# A nanobody against ModE

Our target is the molybdenum transport protein ModE, from Gammaproteobacteria.

Target sequence: MKTTARNQFTGTIEAIQTGATNDEVIIDIGHGLEIVAGITQGSTRRLDLSVGQEVIALIKAPWIILAEDTDEYEFSTRNQFSTTVSAVKTGAVNSEIFVKTEEGIELVAIVTNESVENLDLKEGQKVKALFKAPHVILGVKKA

Starting nanobody, numbered sequentially along the chain: EVQLVESGGGVVQPGGSLRLSCVASRIRRRPRAMAWYRQTPGNQRDWLATIFSGGHTSYADSVKGRFTVSRDNAKNTVYLQMNSLRPEDTALYYCRDMNSDYWGQGTLVTVSS

Predicted structure:
């Protein structure tokens, strides 16, 4: 599907963890990797989500945080990927940072050029890619 | 410090079984997503199985139905039960914490008659 979100994954719902007002939807995107989406219970019902269902997951590139690959902090985001920078595409104000997991799953982040300099982002560098469960948008095919 | 240590590899006949262990020496109180991989010389590491923090599991098609990943939180240990082993399962087997770039040294499994 074509969207302005630079990150799109097709996956299968592995679990739905019901909360008081929101659900966490766990999505198997292959190769033993998962994405967690945080959505309202109303959306779960409206989309008729169930375990085993195929979905797409959309994440806008500016919503991905790239962090140094250190053991200094533990992060609260449900989505965390150990990655290697595969390309840096410099723009006028922002840069597109392409990262890849060991399994070959690719993500694109958009960061400021200042952040590129501060983190010395370059091809081959190891970084963590972080994004929050509520920032994952799920889509299902119409019946 | 060393975070992950694999063990349990060895030589086994085709059709046999082995149980691999992965012990984490420094872990959080809560379980993390843990996975098993294997590698043959000259090839990339192949993902085999993951046990997620919530306890559900996922398998590669090549091992589904033959391999089972499980966890013992009291021992900080993740297991890979390998049944109906075939010569093509011969490889160096690794475990990995899915939220980090740390891997163990691997344990060798050889399946031959």
């Amino acid at each position: 599907m074509k969207t302005t979100a630079r990150n799109q994954f097709t996956g299968t719902i592995e679990a739905i963890q019901t909360g008081a007002t929101n659900d966490e939807v766990i999505i198997d995107i292959g190769h033993g990797l998962e994405i967690v989406a945080g959505i309202t219970q109303g959306s779960t019902r409206r989309l008729d989500l169930s375990v085993g269902q195929e979905v797409i997951a959309l994440i806008k590139a500016p919503w991905i945080i790239l962090a140094e690959d250190t053991d200094e902090y533990e992060f609260s985001t449900r989505n965390q990927f150990s990655t290697t920078v595969s390309a840096v595409k410099t723009g006028a104000v922002n840069s597109e940072i392409f990262v890849k997991t060991e399994e070959g799953i690719e993500l694109v982040a958009i960061v400021t050029n200042e952040s590129v300099e501060n983190l010395d982002l370059k091809e081959g560098q190891k970084v963590k890619a972080l994004f929050k469960a509520p920032h994952v948008i799920l889509g299902v095919k119409k019946a | 410090e060393v975070q992950l240590v694999e063990s349990g590899g060895g030589v086994v006949q085709p059709g046999g079984s082995l149980r691999l262990s992965c012990v984490a020496s420094r872990i959080r109180r809560r379980p993390r997503a843990m996975a098993w991989y294997r590698q043959t010389p000259g090839n990339q590491r192949d993902w085999l199985a993951t046990i997620f923090s919530g306890g559900h599991t996922s398998y590669a098609d090549s091992v589904k139905g033959r391999f089972t990943v499980s966890r013992d939180n009291a021992k900080n240990t993740v297991y890979l039960q390998m049944n109906s082993l075939r010569p093509e399962d011969t490889a160096l087997y690794y475990c990995r914490d899915m939220n980090s770039d740390y891997w163990g040294q691997g344990t060798l499994v050889t399946v031959s008659s």

Every structure here is computed, and every verdict on binding is drawn from those models, with nothing measured.

## The CDR loops and the target's 31–34 stretch

We begin with A33N in CDR1 and M98Q in CDR3, which together appear to improve predicted binding greatly. The starting nanobody has no reliable pose, and this mutant has one. Its N33 hydrogen-bonds to the target's E34, and its Q98 to the target's E103 and G32 backbone. Amides offer hydrogen bonds that alanine and methionine cannot, though we can't divide the credit. This becomes our template, the best design so far, on which we build and against which we compare.

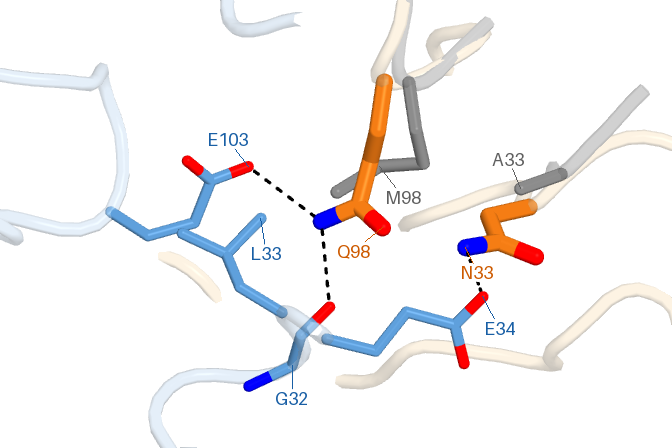
A33N and M98Q beside target G32, L33, E34 and E103, with old side chains gray, new ones orange and target residues blue. In every panel, a dashed line is a polar contact in that particular model; the description keeps to bonds found in a majority of the models.

Now F52T, in CDR2, and the predicted call is worse. Phenylalanine lies against the target's G32, L33 and E34, while threonine reaches only E34. The binder's T50 and Q98 also lose their hydrogen bonds to that G32 backbone, so the smaller side chain may unsettle the whole patch.

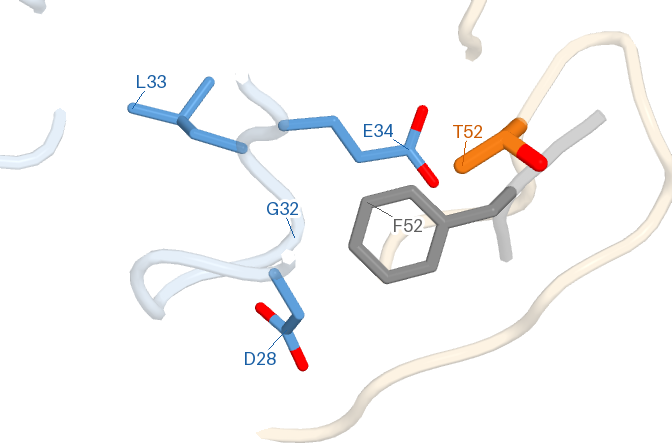
F52T with target D28, G32, L33 and E34.

Predicted affinity for the mutant combining T50R, S100P and D101E goes down sharply. The new R50 forms salt bridges with target E14 and D28, which sounds attractive, but the pose shifts. In CDR3, P100 lacks serine's backbone hydrogen bond to target S82, and E101 bonds to that serine while giving up the salt bridge to target K126. Notice that new salt bridges don't guarantee a better interface.

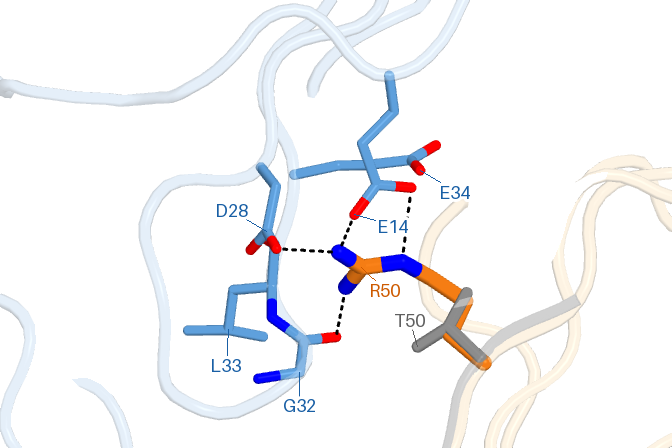
T50R with target E14, D28, G32, L33 and E34, the old binder laid onto the new pose.

The binder bearing F52W is predicted to engage the target less tightly than the template does. The larger ring reaches target E14 and D28 but leaves L33. Meanwhile, the binder's Q98 loses its bond to target G32, and its R32 exchanges a salt bridge with target E74 for a position near the like-charged R78. Extra bulk seems to disturb the fit.

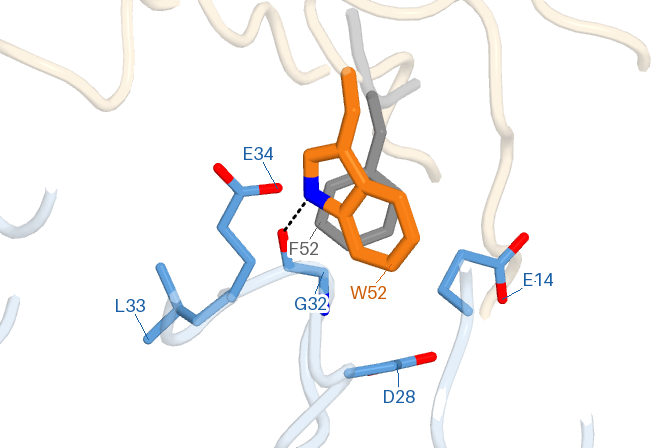
F52W with target E14, D28, G32, L33 and E34.

With the template as baseline, F52M, H56G and Y102R lower the computed affinity. Methionine keeps target G32 and E34 but misses L33, and glycine gives up most of histidine's contact with target E14. The binder's R102 forms a salt bridge to target D71, where tyrosine packed and hydrogen-bonded. Any of these could matter, and once again the binder's T50 and Q98 let go of the target's G32 backbone.

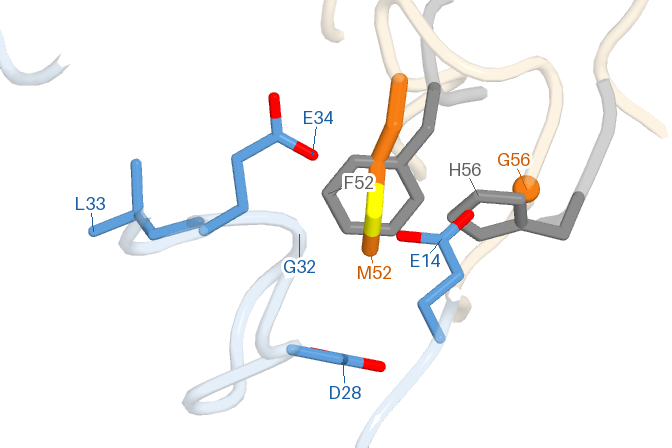
F52M and H56G with target E14, D28, G32, L33 and E34.

## CDR1, CDR3 and the target's acidic loops

If we engineer in R32L, R96N and N99G, the target is expected to find a far looser partner. No dependable pose remains. The template's R32 and R96 pair with target E74 and E103 respectively, while its N99 only grazes the surface. Removing two positive charges that face glutamates is a plausible cause, although this mutant can't separate them.

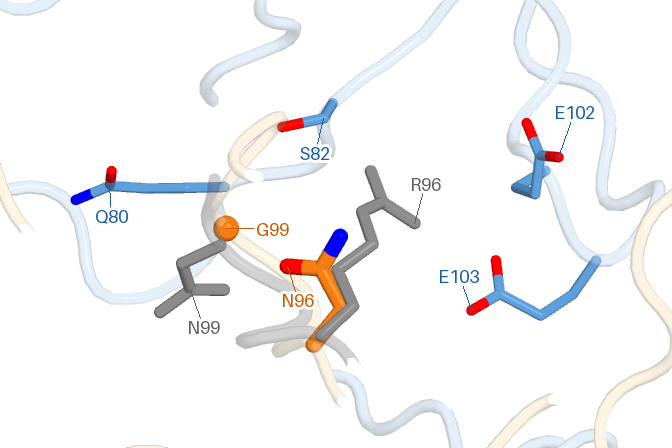
R96N and N99G with target Q80, S82, E102 and E103.

N99D appears to have essentially no effect on predicted binding. Asparagine brushes target Q80, S82 and K128, and aspartate hydrogen-bonds to K128 through its backbone, so the added charge finds no salt bridge. The binder's R29 takes over target E74 from R32. We keep the template.

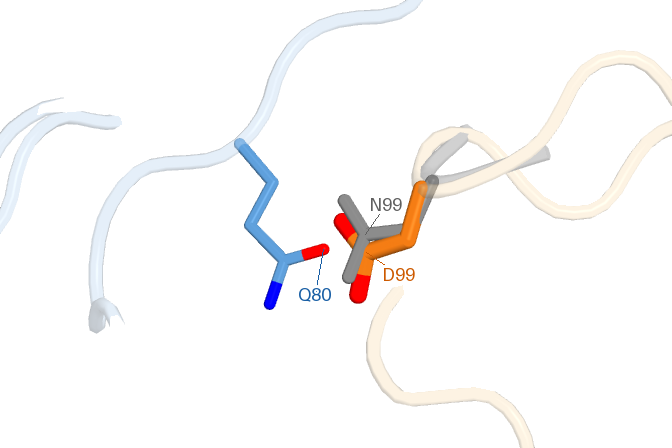
N99D beside target Q80.

For R96W with Y102N, the predicted call is much worse. Again the model can't settle on a pose. Tryptophan cannot replace arginine's salt bridge to target E103, and asparagine lacks the ring that rested on target D71. Both mutants that lose their pose lack R96, which makes us suspect that charge matters.

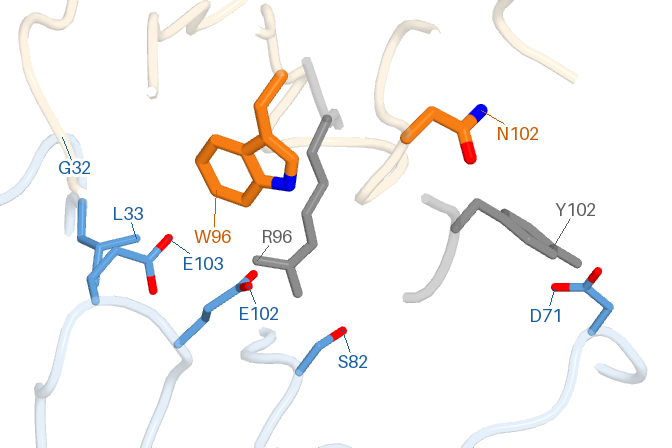
R96W and Y102N with target G32, L33, D71, S82, E102 and E103.

Predicted affinity for the R32K, N33R mutant goes down. Lysine keeps the charge but finds no lasting contact, and the binder's R29 picks up target E74. The binder's R33 only skims the surface where asparagine bonded to target E34. Both hydrogen bonds to the target's G32 backbone go too, perhaps because the long arginine fits poorly here.

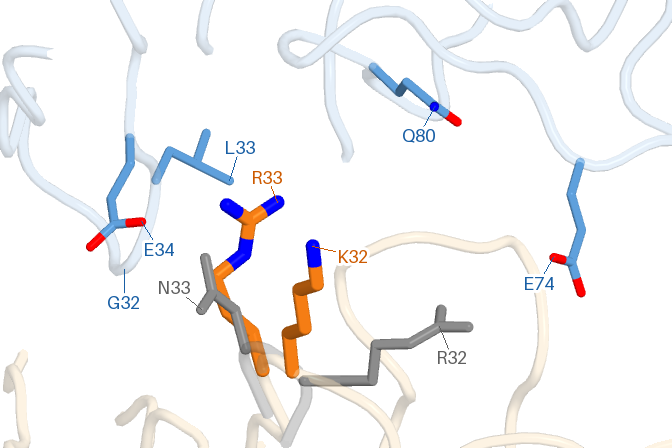
R32K and N33R with target G32, L33, E34, E74 and Q80.

## CDR2 and the target's strands

The binder bearing R32Y, H56R and D101N is predicted to engage the target about as tightly as the template does. Tyrosine gives up the salt bridge to target E74, while arginine adds bridges to target E14 and E34. Asparagine loses the bridge to target K126 but still packs there, and hydrogen-bonds to target D69. Gains and losses may cancel, and the template stays.

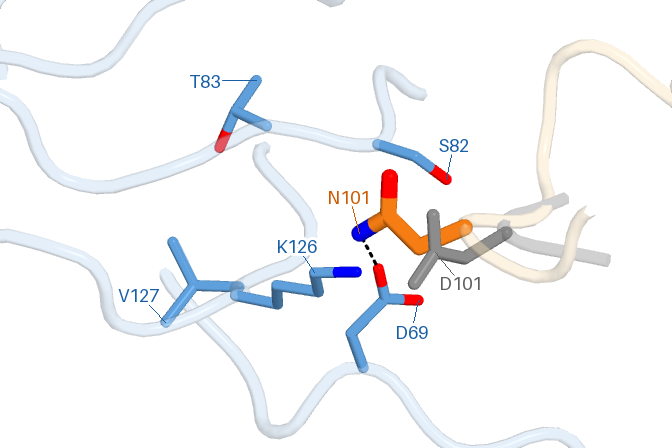
D101N with target D69, S82, T83, K126 and V127.

Against that same baseline, R32Y, G54R and N99I raise the computed affinity. The binder's Y32 again has no steady partner, and its I99 makes a backbone hydrogen bond to target K128. Now look at position 54. Glycine made no lasting contact, but arginine lies against target I26 and forms a salt bridge with E34. That is a tempting explanation, though three things change at once. All three go into the new template.

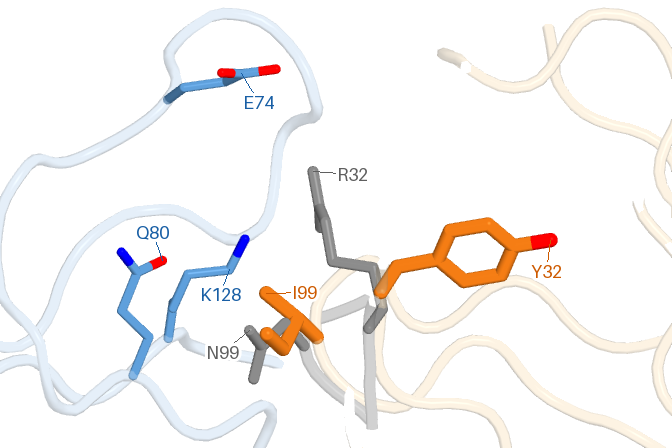
R32Y and N99I with target E74, Q80 and K128.

Put R54Y into this binder, and the target is expected to find it a looser partner. Tyrosine still packs on target I26, but offers E34 a hydrogen bond in place of a salt bridge. Because this substitution comes alone, we can reasonably infer that the positive charge helps.

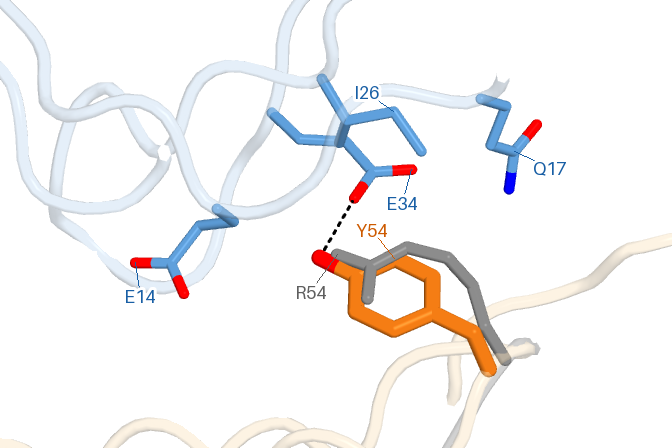
R54Y with target E14, Q17, I26 and E34.

F52W, tried on the current template, appears to impair predicted binding. Tryptophan touches target D28 and G32 but leaves L33 and E34, and the binder's E1 ends up near the target's like-charged D71. In both backgrounds, then, phenylalanine seems the better fit.

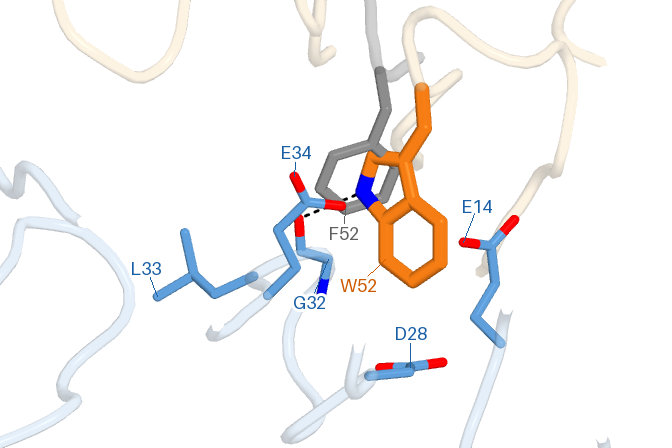
F52W on the updated template, with target E14, D28, G32, L33 and E34.

Next is T50I, where the predicted call is better. Threonine both packs on target G32 and hydrogen-bonds to its backbone, whereas isoleucine only packs. The binder's F52 even loses contact with target G32 and L33, so the contacts don't explain the gain. Perhaps a compact nonpolar side chain simply suits this spot. We carry I50 forward.

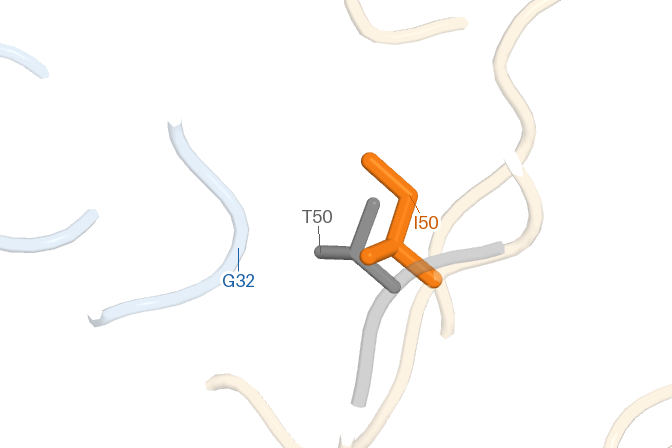
T50I beside target G32.

## CDR3 and its neighbors

Predicted affinity for the R96T, D101N mutant falls steeply. Threonine loses the salt bridge to target E103, and the binder's framework W47 comes off that glutamate too. Asparagine trades the bridge to target K126 for hydrogen bonds to D69 and S82. Since D101N appeared earlier in a mutant that held level, losing R96 is the likelier cause.

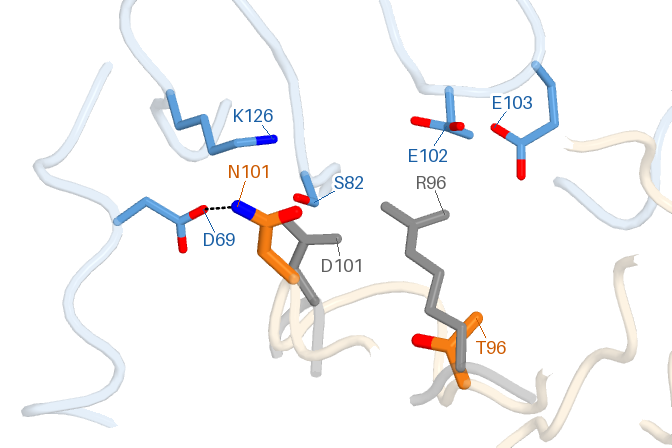
R96T and D101N with target D69, S82, E102, E103 and K126.

The binder bearing R29V and S100R is predicted to engage the target more tightly than the template does. Valine makes no steady contact where arginine grazed target E74. The binder's R100 only brushes target E74 and K128, much as serine brushed K128. Elsewhere, the binder's Y32 gains a hydrogen bond to target E74, while its R54 loses a salt bridge to target E14 and its I99 the bond to target K128. The benefit may be indirect, and we keep both substitutions.

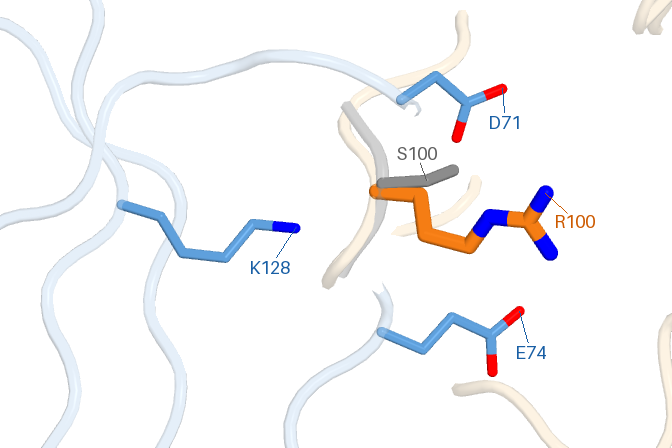
S100R with target D71, E74 and K128.

## What ModE wants from a binder

That mutant is the best overall, with a confidently modelled interface and far better predicted binding than the start. It carries R29V, R32Y, A33N, T50I, G54R, M98Q, N99I and S100R.

Its sequence: EVQLVESGGGVVQPGGSLRLSCVASRIRVRPYNMAWYRQTPGNQRDWLAIIFSRGHTSYADSVKGRFTVSRDNAKNTVYLQMNSLRPEDTALYYCRDQIRDYWGQGTLVTVSS

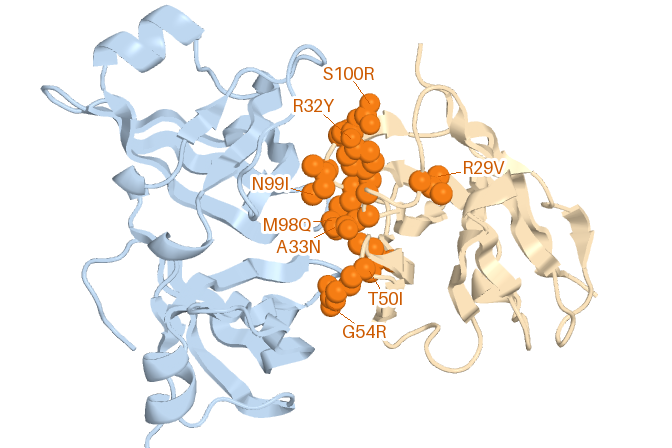
The whole final complex, target pale blue and binder pale orange, with side chains that differ from the start as orange spheres.

So what do the predictions favor? On this largely acidic surface, they favor well-placed arginines: R96 against target E103, and R54 against target E34 and I26. The binder's framework joins in, with R45 and W103 on target E102, and Y37 and W47 on E103.

Around the target's 31–34 stretch, the models prefer isoleucine at binder position 50 and phenylalanine at 52, with a glutamine at 98 bonding to the target's G32 backbone. Polar groups complete the interface: binder Y32 to target E74, H56 to E14, Y102 to D71, and D101 to S82 and K126. These are less firmly established, since none was changed alone.

The predictions argue against replacing R96, which fares far worse every time, though always alongside other substitutions. They also disfavor making F52 smaller or larger, and trading R54 for tyrosine. And they give no support to adding positive charge indiscriminately, since the mutants with arginine at 33, 50 or 102 all fall behind their template.